# Minibinder mutations at the surface of a Burkholderia GAF domain

The binder covers a patch where strands, loops and helices meet on a GAF domain-containing protein from Burkholderia ubonensis. This surface mixes aromatic, aliphatic and charged side chains. All structures and all effects described here, favorable or not, are computational estimates rather than measurements.

Target sequence: MSTANDWFKHVEDAFQRTVGHRLFTAMRIVASGGEAERIYSNDERAYPLTGRKPMLRDAWYTRVVVEQRSFLARQPDEFRAFYADHEKIVAMGLGSAINVPVIHDGHVLGTINLLDRCHAYAESVLPTCERLAHGAVQAFLSAAAGSGK

Starting binder: RRRLSESERRKLRRLLRELLARETGNPEFAEIAVAFMSDEEVARVLARLLSGGDDAYNFFART

Predicted starting complex, target first:
Amino acid sequence: MSTANDWFKHVEDAFQRTVGHRLFTAMRIVASGGEAERIYSNDERAYPLTGRKPMLRDAWYTRVVVEQRSFLARQPDEFRAFYADHEKIVAMGLGSAINVPVIHDGHVLGTINLLDRCHAYAESVLPTCERLAHGAVQAFLSAAAGSGK
Amino acid sequence: RRRLSESERRKLRRLLRELLARETGNPEFAEIAVAFMSDEEVARVLARLLSGGDDAYNFFART
């Protein structure tokens, strides 16, 4: 059963109705914060689900994983240093992004990631994103149970 | 951990920076990423990218 996928579809629908996105993905954070794994994507051709990848412990990591705060980029210049796929994102017509930590029992389970056209997002939307991301905890827990622990 | 000379460590970092910059089209990210890696991480990441599987875009994805 892909129970986690059904949960993420519901979460995506809630984000679409309230915040909006063209690209919606979820990344699970594992190995005590050392690795990440995309476990949901609304565009698997461009952003497939592939196994665990190492995380960089840079300024983005400090903000999102350690400080448990959303990362917002309103235009490509603001994510170029942090997103390896900057050129691909821009080529897709995307230019703003949010990474929202999904927090459970004081730990970041992963992130919900929203991308849209340049200047689609502003700081004012972050509280809504963070409330909606809390609704994704069950999706992340279901994904963990199904992935071999 | 392997016992590489300082010269060999510099060569591996240069190779990884060049590979990431070429494969992602993002030399700024490549420079920063290699700077935040230990020598062990550089070797491990380089081995994974050279062995294939995924493209560099997905390797450090935050999307």
């Amino acid at each position: 059963m892909s129970t986690a996928n059904d949960w993420f579809k519901h979460v995506e629908d809630a984000f679409q109705r309230t915040v909006g996105h063209r690209l919606f993905t979820a990344m699970r954070i594992v190995a005590s914060g050392g690795e990440a794994e995309r476990i949901y994507s609304n565009d698997e051709r461009a952003y497939p689900l592939t196994g665990r990848k190492p995380m960089l412990r840079d300024a983005w990591y400090t903000r999102v994983v350690v400080e448990q705060r959303s990362f917002l980029a309103r235009q490509p210049d603001e994510f170029r240093a942090f997103y390896a796929d900057h050129e691909k994102i821009v080529a897709m017509g995307l230019g703003s992004a949010i990474n929202v930590p999904v927090i459970h029992d004081g730990h970041v389970l992963g992130t919900i990631n929203l991308l849209d056209r340049c200047h689609a997002y502003a700081e004012s939307v972050l509280p809504t994103c963070e409330r909606l991301a809390h609704g994704a905890v069950q999706a992340f827990l279901s994904a963990a149970a199904g992935s071999g622990k | 951990r392997r016992r590489l000379s300082e010269s060999e460590r510099r060569k591996l970092r240069r190779l990884l920076r060049e590979l990431l910059a070429r494969e992602t089209g993002n030399p700024e990210f490549a420079e920063i990423a290699v700077a935040f890696m230990s020598d062990e991480e550089v070797a491990r990441v380089l081995a994974r990218l050279l062995s294939g599987g995924d493209d560099a875009y997905n390797f450090f994805a935050r999307t």

The 63-residue binder lays its second helix against target L56 and A81–A84, while its C-terminal loop reaches target W60, Y47 and L115. Every mutation is in the binder, and each mutant is built on and compared with the current lead, initially the starting design.

## R44Y + T63I

Binder R44, in helix 3, has no stable target contact. The terminal T63 rests against target Y47, Y83 and L115 and hydrogen-bonds to D85. The pair is predicted to be beneficial and becomes the current lead. I63 keeps those nonpolar contacts and a backbone bond to target R38, but loses bonds to D85 and T25. Since Y44 also stays clear of the target, a better hydrophobic fit at 63 is the likelier explanation.

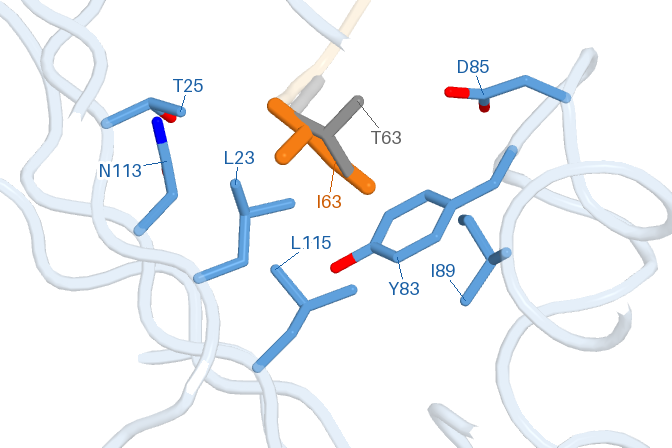
T63I near target Y83, D85 and L115, with the old side chain gray, the new one orange and target residues blue. Dashes in these pictures mark polar contacts in a single prediction; some don't hold up in repeat predictions, and the text doesn't count them.

## N26D + M37Q + R48K + A61R

Binder N26, in a loop, hydrogen-bonds to the backbone of target R80 and Y83. M37 grazes target L56, R48 lies near the like-charged target K53, and A61 brushes target M27 and R38. The combination is predicted to be strongly deleterious. No reliable bound arrangement emerges. Aspartate cannot donate asparagine's side-chain hydrogen bonds, and R61 may repel target R38, but neither effect is isolated.

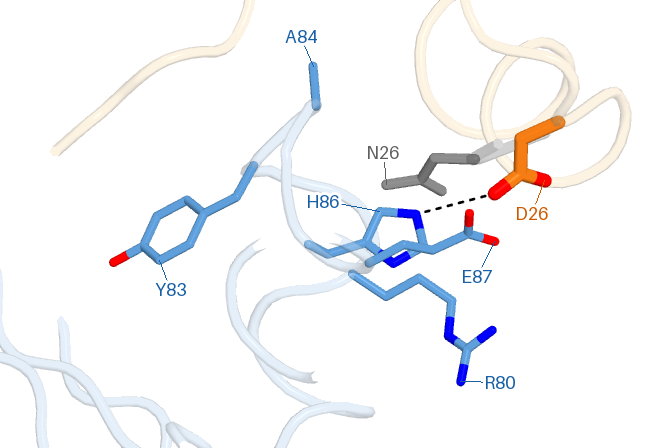
N26D beside target R80, Y83 and A84.

## F36S + R62P

Binder F36, in helix 2, contacts target L56 and D58. R62 lies against target W60 and Y83, forms a salt bridge with D58, and hydrogen-bonds to L56, F82 and N99. A strongly deleterious effect is predicted. S36 retains only target D58, and P62 only W60 and Y83. Proline's rigid backbone may suit the terminal loop poorly.

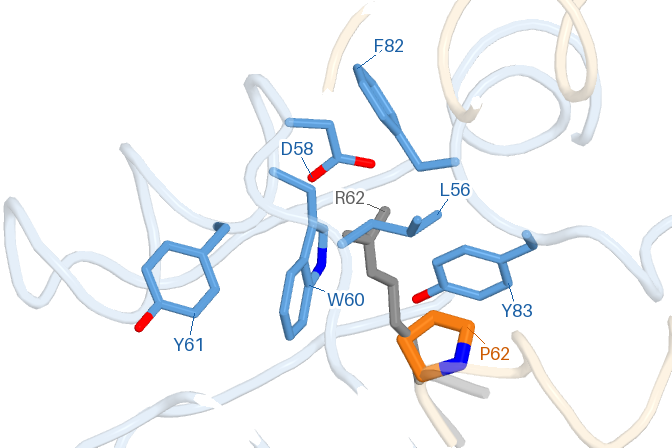
R62P among target D58, W60, F82 and Y83.

## T24E + G25S + Y57V + N58R

Binder T24 touches target A84, and G25 grazes target E87. In helix 4, Y57 covers target A84 and D85, while N58 skims target K53. These mutations are predicted to be strongly deleterious. S25 gains hydrogen bonds to target H86 and E87, but V57 loses A84 and R58 brings positive charge near K53. That repulsion may contribute.

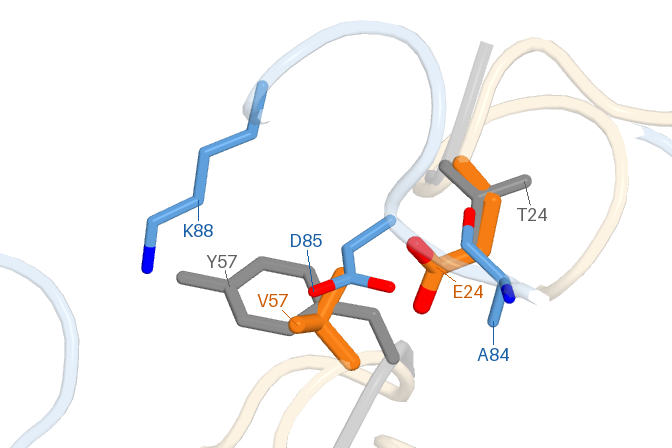
T24E and Y57V near target A84, D85 and K88.

## F36A + R62P

This mutant replaces binder F36, which contacts target L56 and D58, and R62, which lies against target W60 and Y83. The prediction is again strongly deleterious. A36 only grazes target R57, and P62 lacks arginine's polar contacts. Alanine and serine fare similarly alongside proline, which leaves the two positions' contributions unresolved.

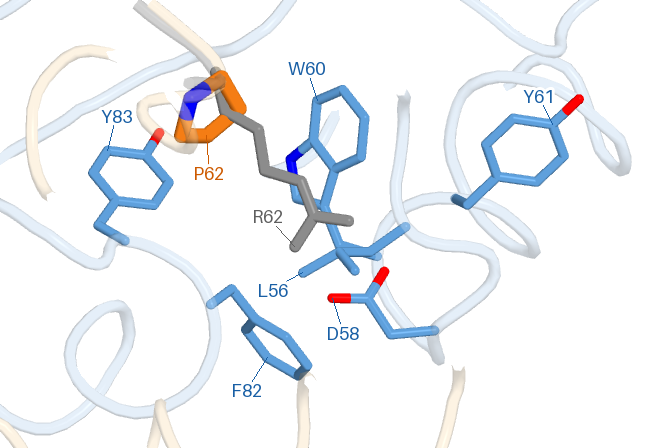
R62P with target L56, D58, W60 and Y83.

## F36S + E41Q + F59Y + R62P

The substitutions at 36 and 62 are joined by changes to binder E41, which has no lasting contact, and F59, which rests on target P54. The set is predicted to be strongly deleterious. Y59 keeps P54 and Q41 brushes target P54 and M55, while binder D54 loses its salt bridge to target K53. The additions apparently cannot offset F36S + R62P.

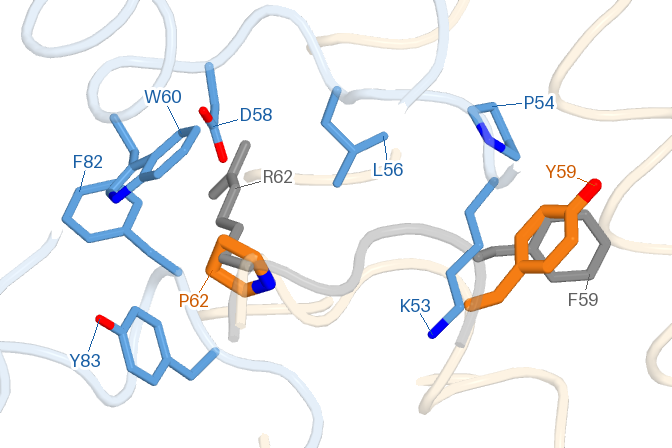
R62P and F59Y near target P54, W60 and Y83.

## N26V + Y57L

Binder N26 bonds to the backbone of target R80 and Y83, and Y57 touches target A84 and D85. Replacing both is predicted to be strongly deleterious. L57 retains A84, and V26 contacts target R80 and H86 without hydrogen bonding. Binder E28 also loses its salt bridge to R80, and F29 its contact with target F82, suggesting that N26 helps seat helix 2.

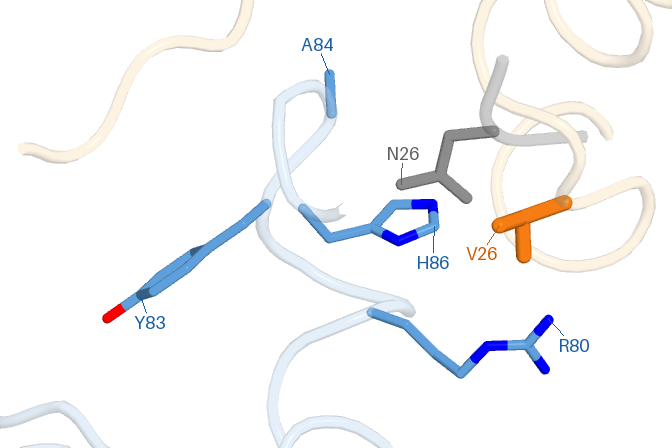
N26V beside target R80, Y83 and H86.

## G25N + N26Q + R62N + I63Y

Binder G25 and N26 lie by target E87 and R80, respectively, while R62 contacts target W60 and I63 contacts Y47, Y83 and L115. Changing both loops is predicted to be strongly deleterious. The binder has no dependable placement. Glutamine may overreach at 26 and tyrosine may crowd 63, although the cause cannot be assigned.

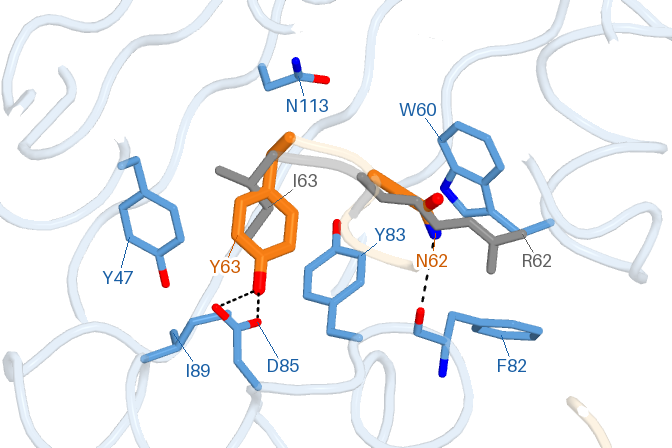
I63Y and R62N among target Y47, W60 and Y83.

## N26Y + I32T + F36Y + A61S

Alongside the backbone-binding N26, this mutant changes binder I32 (against target A81), F36 (against L56 and D58) and A61 (near M27 and R38). The predicted effect is strongly deleterious. S61 gains hydrogen bonds to target R38 and D85, but Y26 loses the Y83 bond, T32 loses A81 and Y36 loses L56. Binder E28 and F29 also shed contacts, consistent with a poorly seated helix 2.

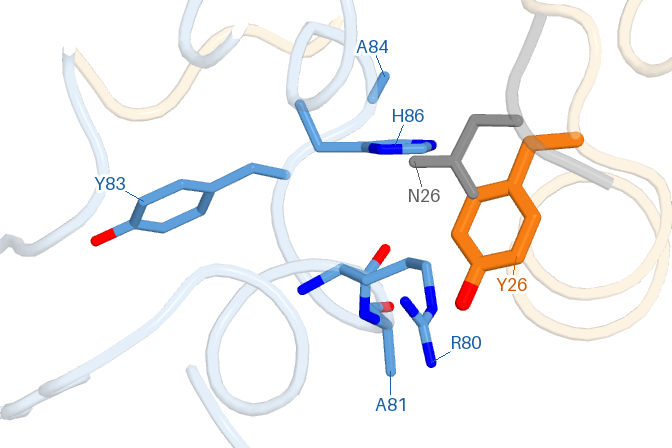
N26Y near target R80, A81, Y83 and H86.

## Y57F + F60D

In helix 4, binder Y57 contacts target A84 and D85, and F60 lies against target M55 and L56. The pair is predicted to be strongly deleterious. Its position on the target is uncertain. Placing a carboxylate against nonpolar side chains is a more plausible cause than removing the tyrosine hydroxyl.

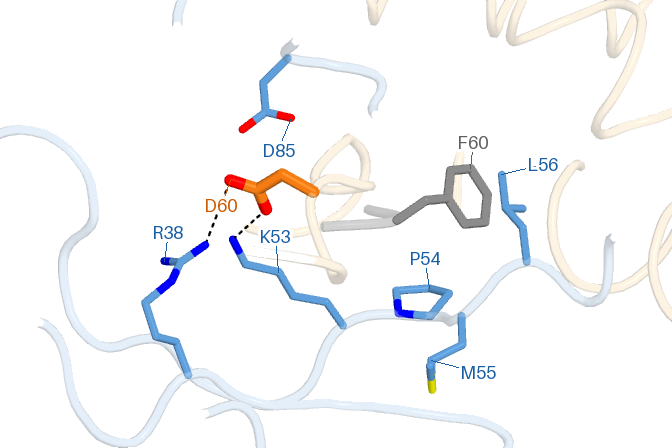
F60D near target P54, M55 and L56.

## R48K + R62P

Binder R48 sits near target K53, and R62 spans target D58, W60 and Y83. This mutant, too, is predicted to be strongly deleterious. It yields no trustworthy complex. With F36 intact and the charge at 48 conserved, suspicion falls on proline.

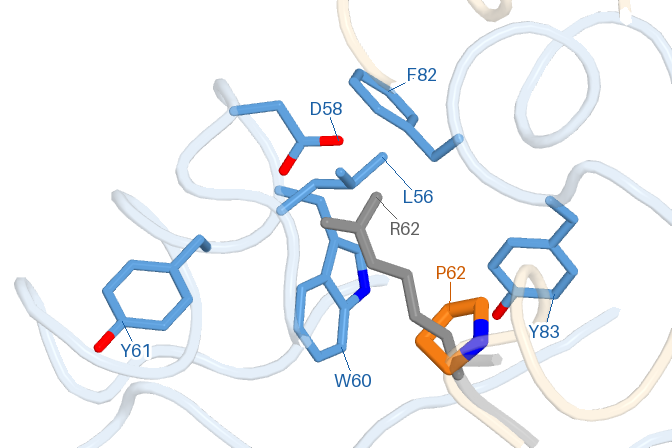
R62P beside target D58, W60 and F82.

## I32V + F36S + N58D + A61S

Binder I32 contacts target A81, and F36 contacts target L56 and D58. N58 and A61 lightly touch target K53 and R38, respectively. Together the mutations are predicted to be beneficial, and all four enter the current lead. Binder D58 forms a salt bridge with target R38, to which S61 also hydrogen-bonds, while V32 and S36 make reduced contact. Complementing this basic patch probably supplies the gain. The tolerance of S36 here further implicates proline in the earlier mutants.

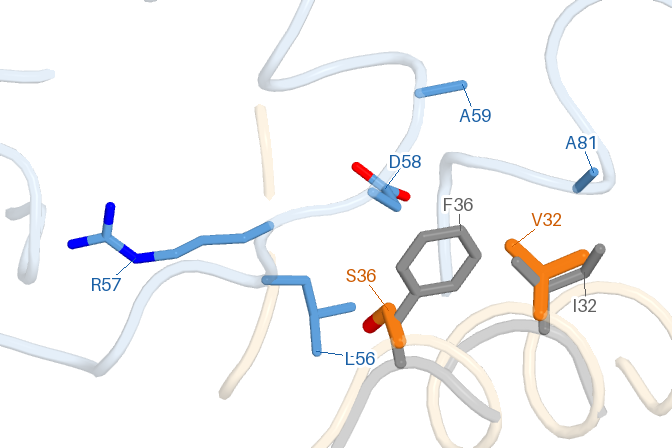
F36S and I32V near target L56, D58 and A81.

## N26V + F59Y

Binder N26 bonds to the backbone of target R80 and Y83, and F59 lies against target K53 and P54. A strongly deleterious outcome is predicted. Y59 preserves both contacts, whereas V26 loses the hydrogen bonds and binder D58 loses target R38. Valine is the likelier liability.

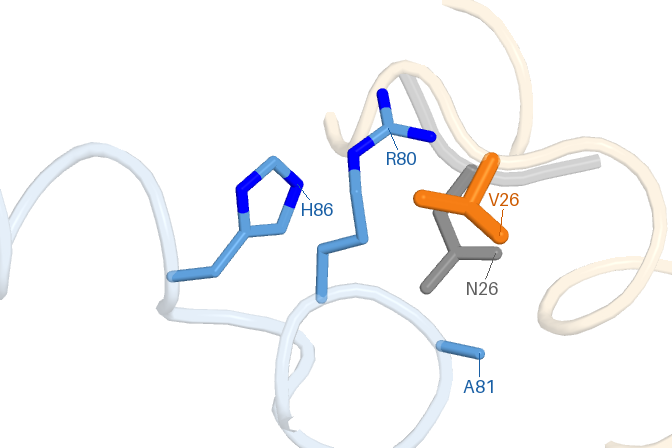
N26V near target R80, A81 and H86, with the old binder laid onto the new pose.

## E28W + D54Y + F59Y + R62I

Binder E28 and D54 form salt bridges with target R80 and K53, respectively. F59 touches target K53 and P54, and R62 combines polar bonds with contacts to target W60 and Y83. The set is predicted to be beneficial and is carried into the current lead.

W28 lies against target R80, A81 and H86, while I62 meets the aromatic target residues W60, F82 and Y83. Y59 keeps P54, Y54 has no stable contact, and binder N26 adds hydrogen bonds to target A84 and H86. Nonpolar burial may outweigh the lost salt bridges, although no mutation is isolated. Arginine's polar contacts appear dispensable here, so proline's problem may be its shape or rigidity.

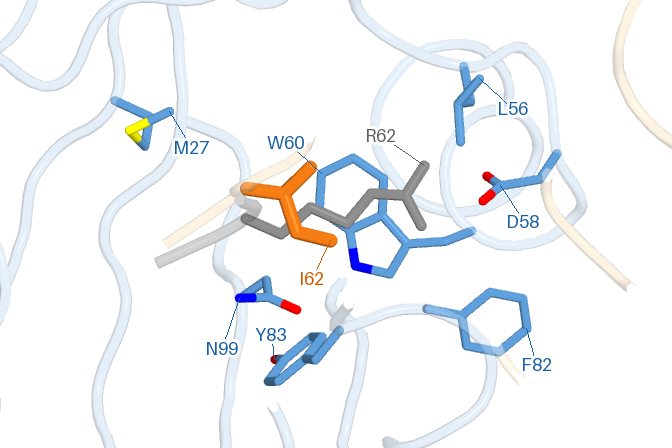
R62I among target W60, F82 and Y83.

## N26F + F29R + A56P + Y57F

Binder N26 now bonds to target R80, Y83, A84 and H86, and F29 nestles among target L56, A81, F82 and A84. A56 grazes A84, and Y57 contacts target D85 and K88. The combination is predicted to be strongly deleterious. No convincing bound pose results. Lost hydrogen bonds, a charge in a nonpolar site and a proline in helix 4 could each contribute.

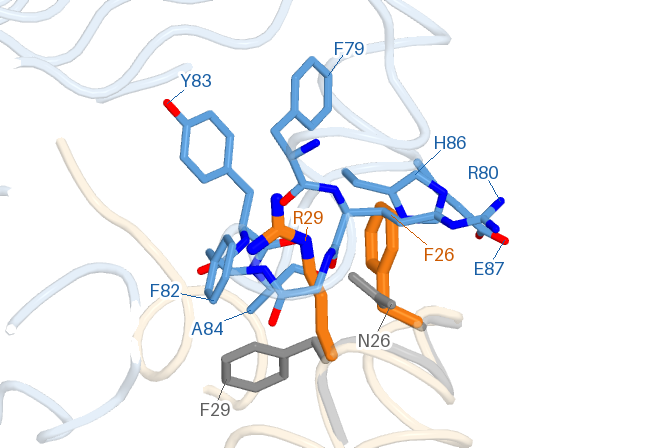
F29R and N26F near target R80, F82 and A84, with the mutant laid onto the earlier design's pose.

## G25L + N26Y + M37E + Y57L

Binder G25 skims target H86 and E87 next to the hydrogen-bonded N26. M37 touches target L56, and Y57 touches D85 and K88. These changes are predicted to be strongly deleterious. The binder shifts, leaving L25, Y26 and E37 without stable contacts, and W28 and F29 partly disengage. Bulky residues at 25 and 26 may dislodge the loop.

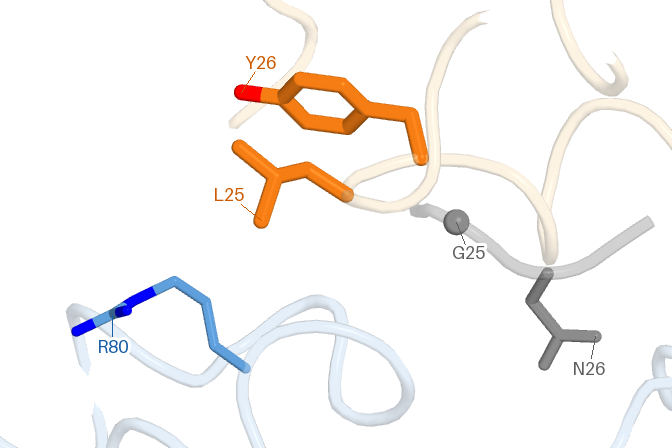
N26Y and G25L with target R80, the old binder laid onto the new pose.

## N26V + E41Q

Binder N26 bonds to the target's R80–H86 stretch, whereas E41 has no persistent partner. The pair is predicted to be strongly deleterious. The complex cannot be modelled reliably, most plausibly because valine lacks asparagine's hydrogen-bonding amide.

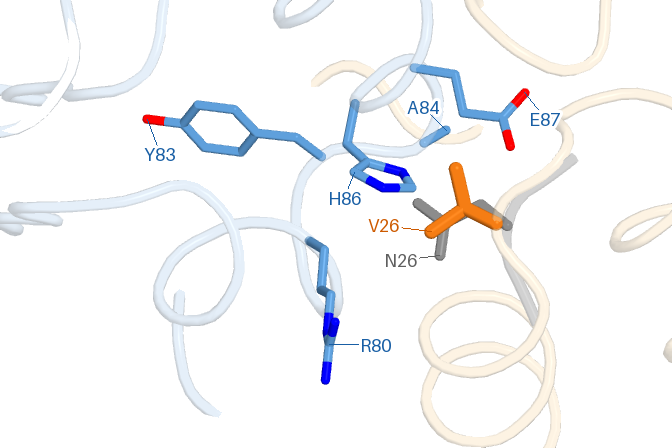
N26V near target R80, Y83, A84 and H86, with the mutant laid onto the earlier design's pose.

## E41Q + Y57L

Binder E41 makes no stable contact, and Y57 lies against target D85 and K88. This pair is predicted to be neutral, and the current lead is retained. Q41 remains unengaged, L57 keeps D85, and binder D58 gains contacts with target R38 and T50. Both mutations previously accompanied N26V, so their tolerance here points to valine as the cause of those losses.

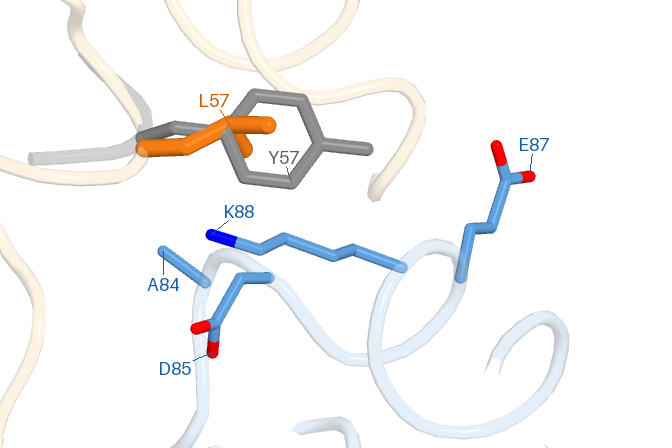
Y57L beside target D85 and K88.

## The resulting design and its interface

The best design combines R44Y + T63I, I32V + F36S + N58D + A61S and E28W + D54Y + F59Y + R62I. It is predicted to be a large improvement over the start, with a confidently modelled interface.

Final binder: RRRLSESERRKLRRLLRELLARETGNPWFAEVAVASMSDEEVAYVLARLLSGGYDAYDYFSII

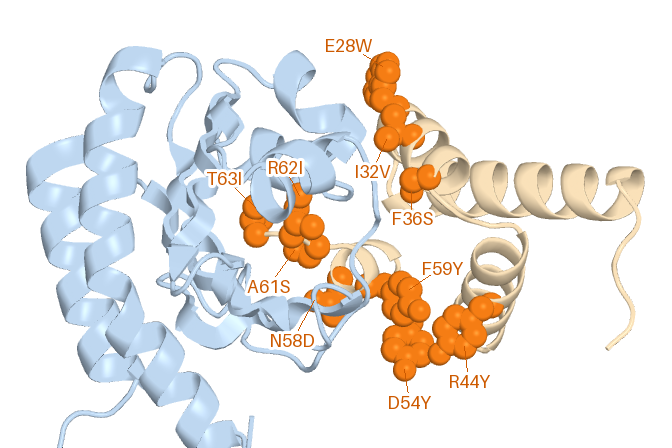
The final complex, with the target pale blue, the binder pale orange and side chains that differ from the start as orange spheres.

The predictions most consistently favor asparagine at binder position 26, where it bonds to target H86 and the backbone of R80, Y83 and A84. Every mutant replacing it fares much worse, although each carries other changes.

They also favor nonpolar side chains around it and at the C terminus. Binder W28 covers target R80, A81 and H86, while F29 and F60 meet target L56. Branched, hydrophobic I62 and I63 lie against target W60, F82, Y83, Y47 and L115. The basic patch appears to suit an acid at binder 58, paired with target K53 in the final model, and a small hydroxyl at 61, bonded to target R38.

Serine at binder 36, glutamine at 41 and leucine at 57 appear tolerated. The predictions argue against replacing N26 or putting proline at 62 and, less directly, against charges at 29 or 60 and arginine at 58 or 61.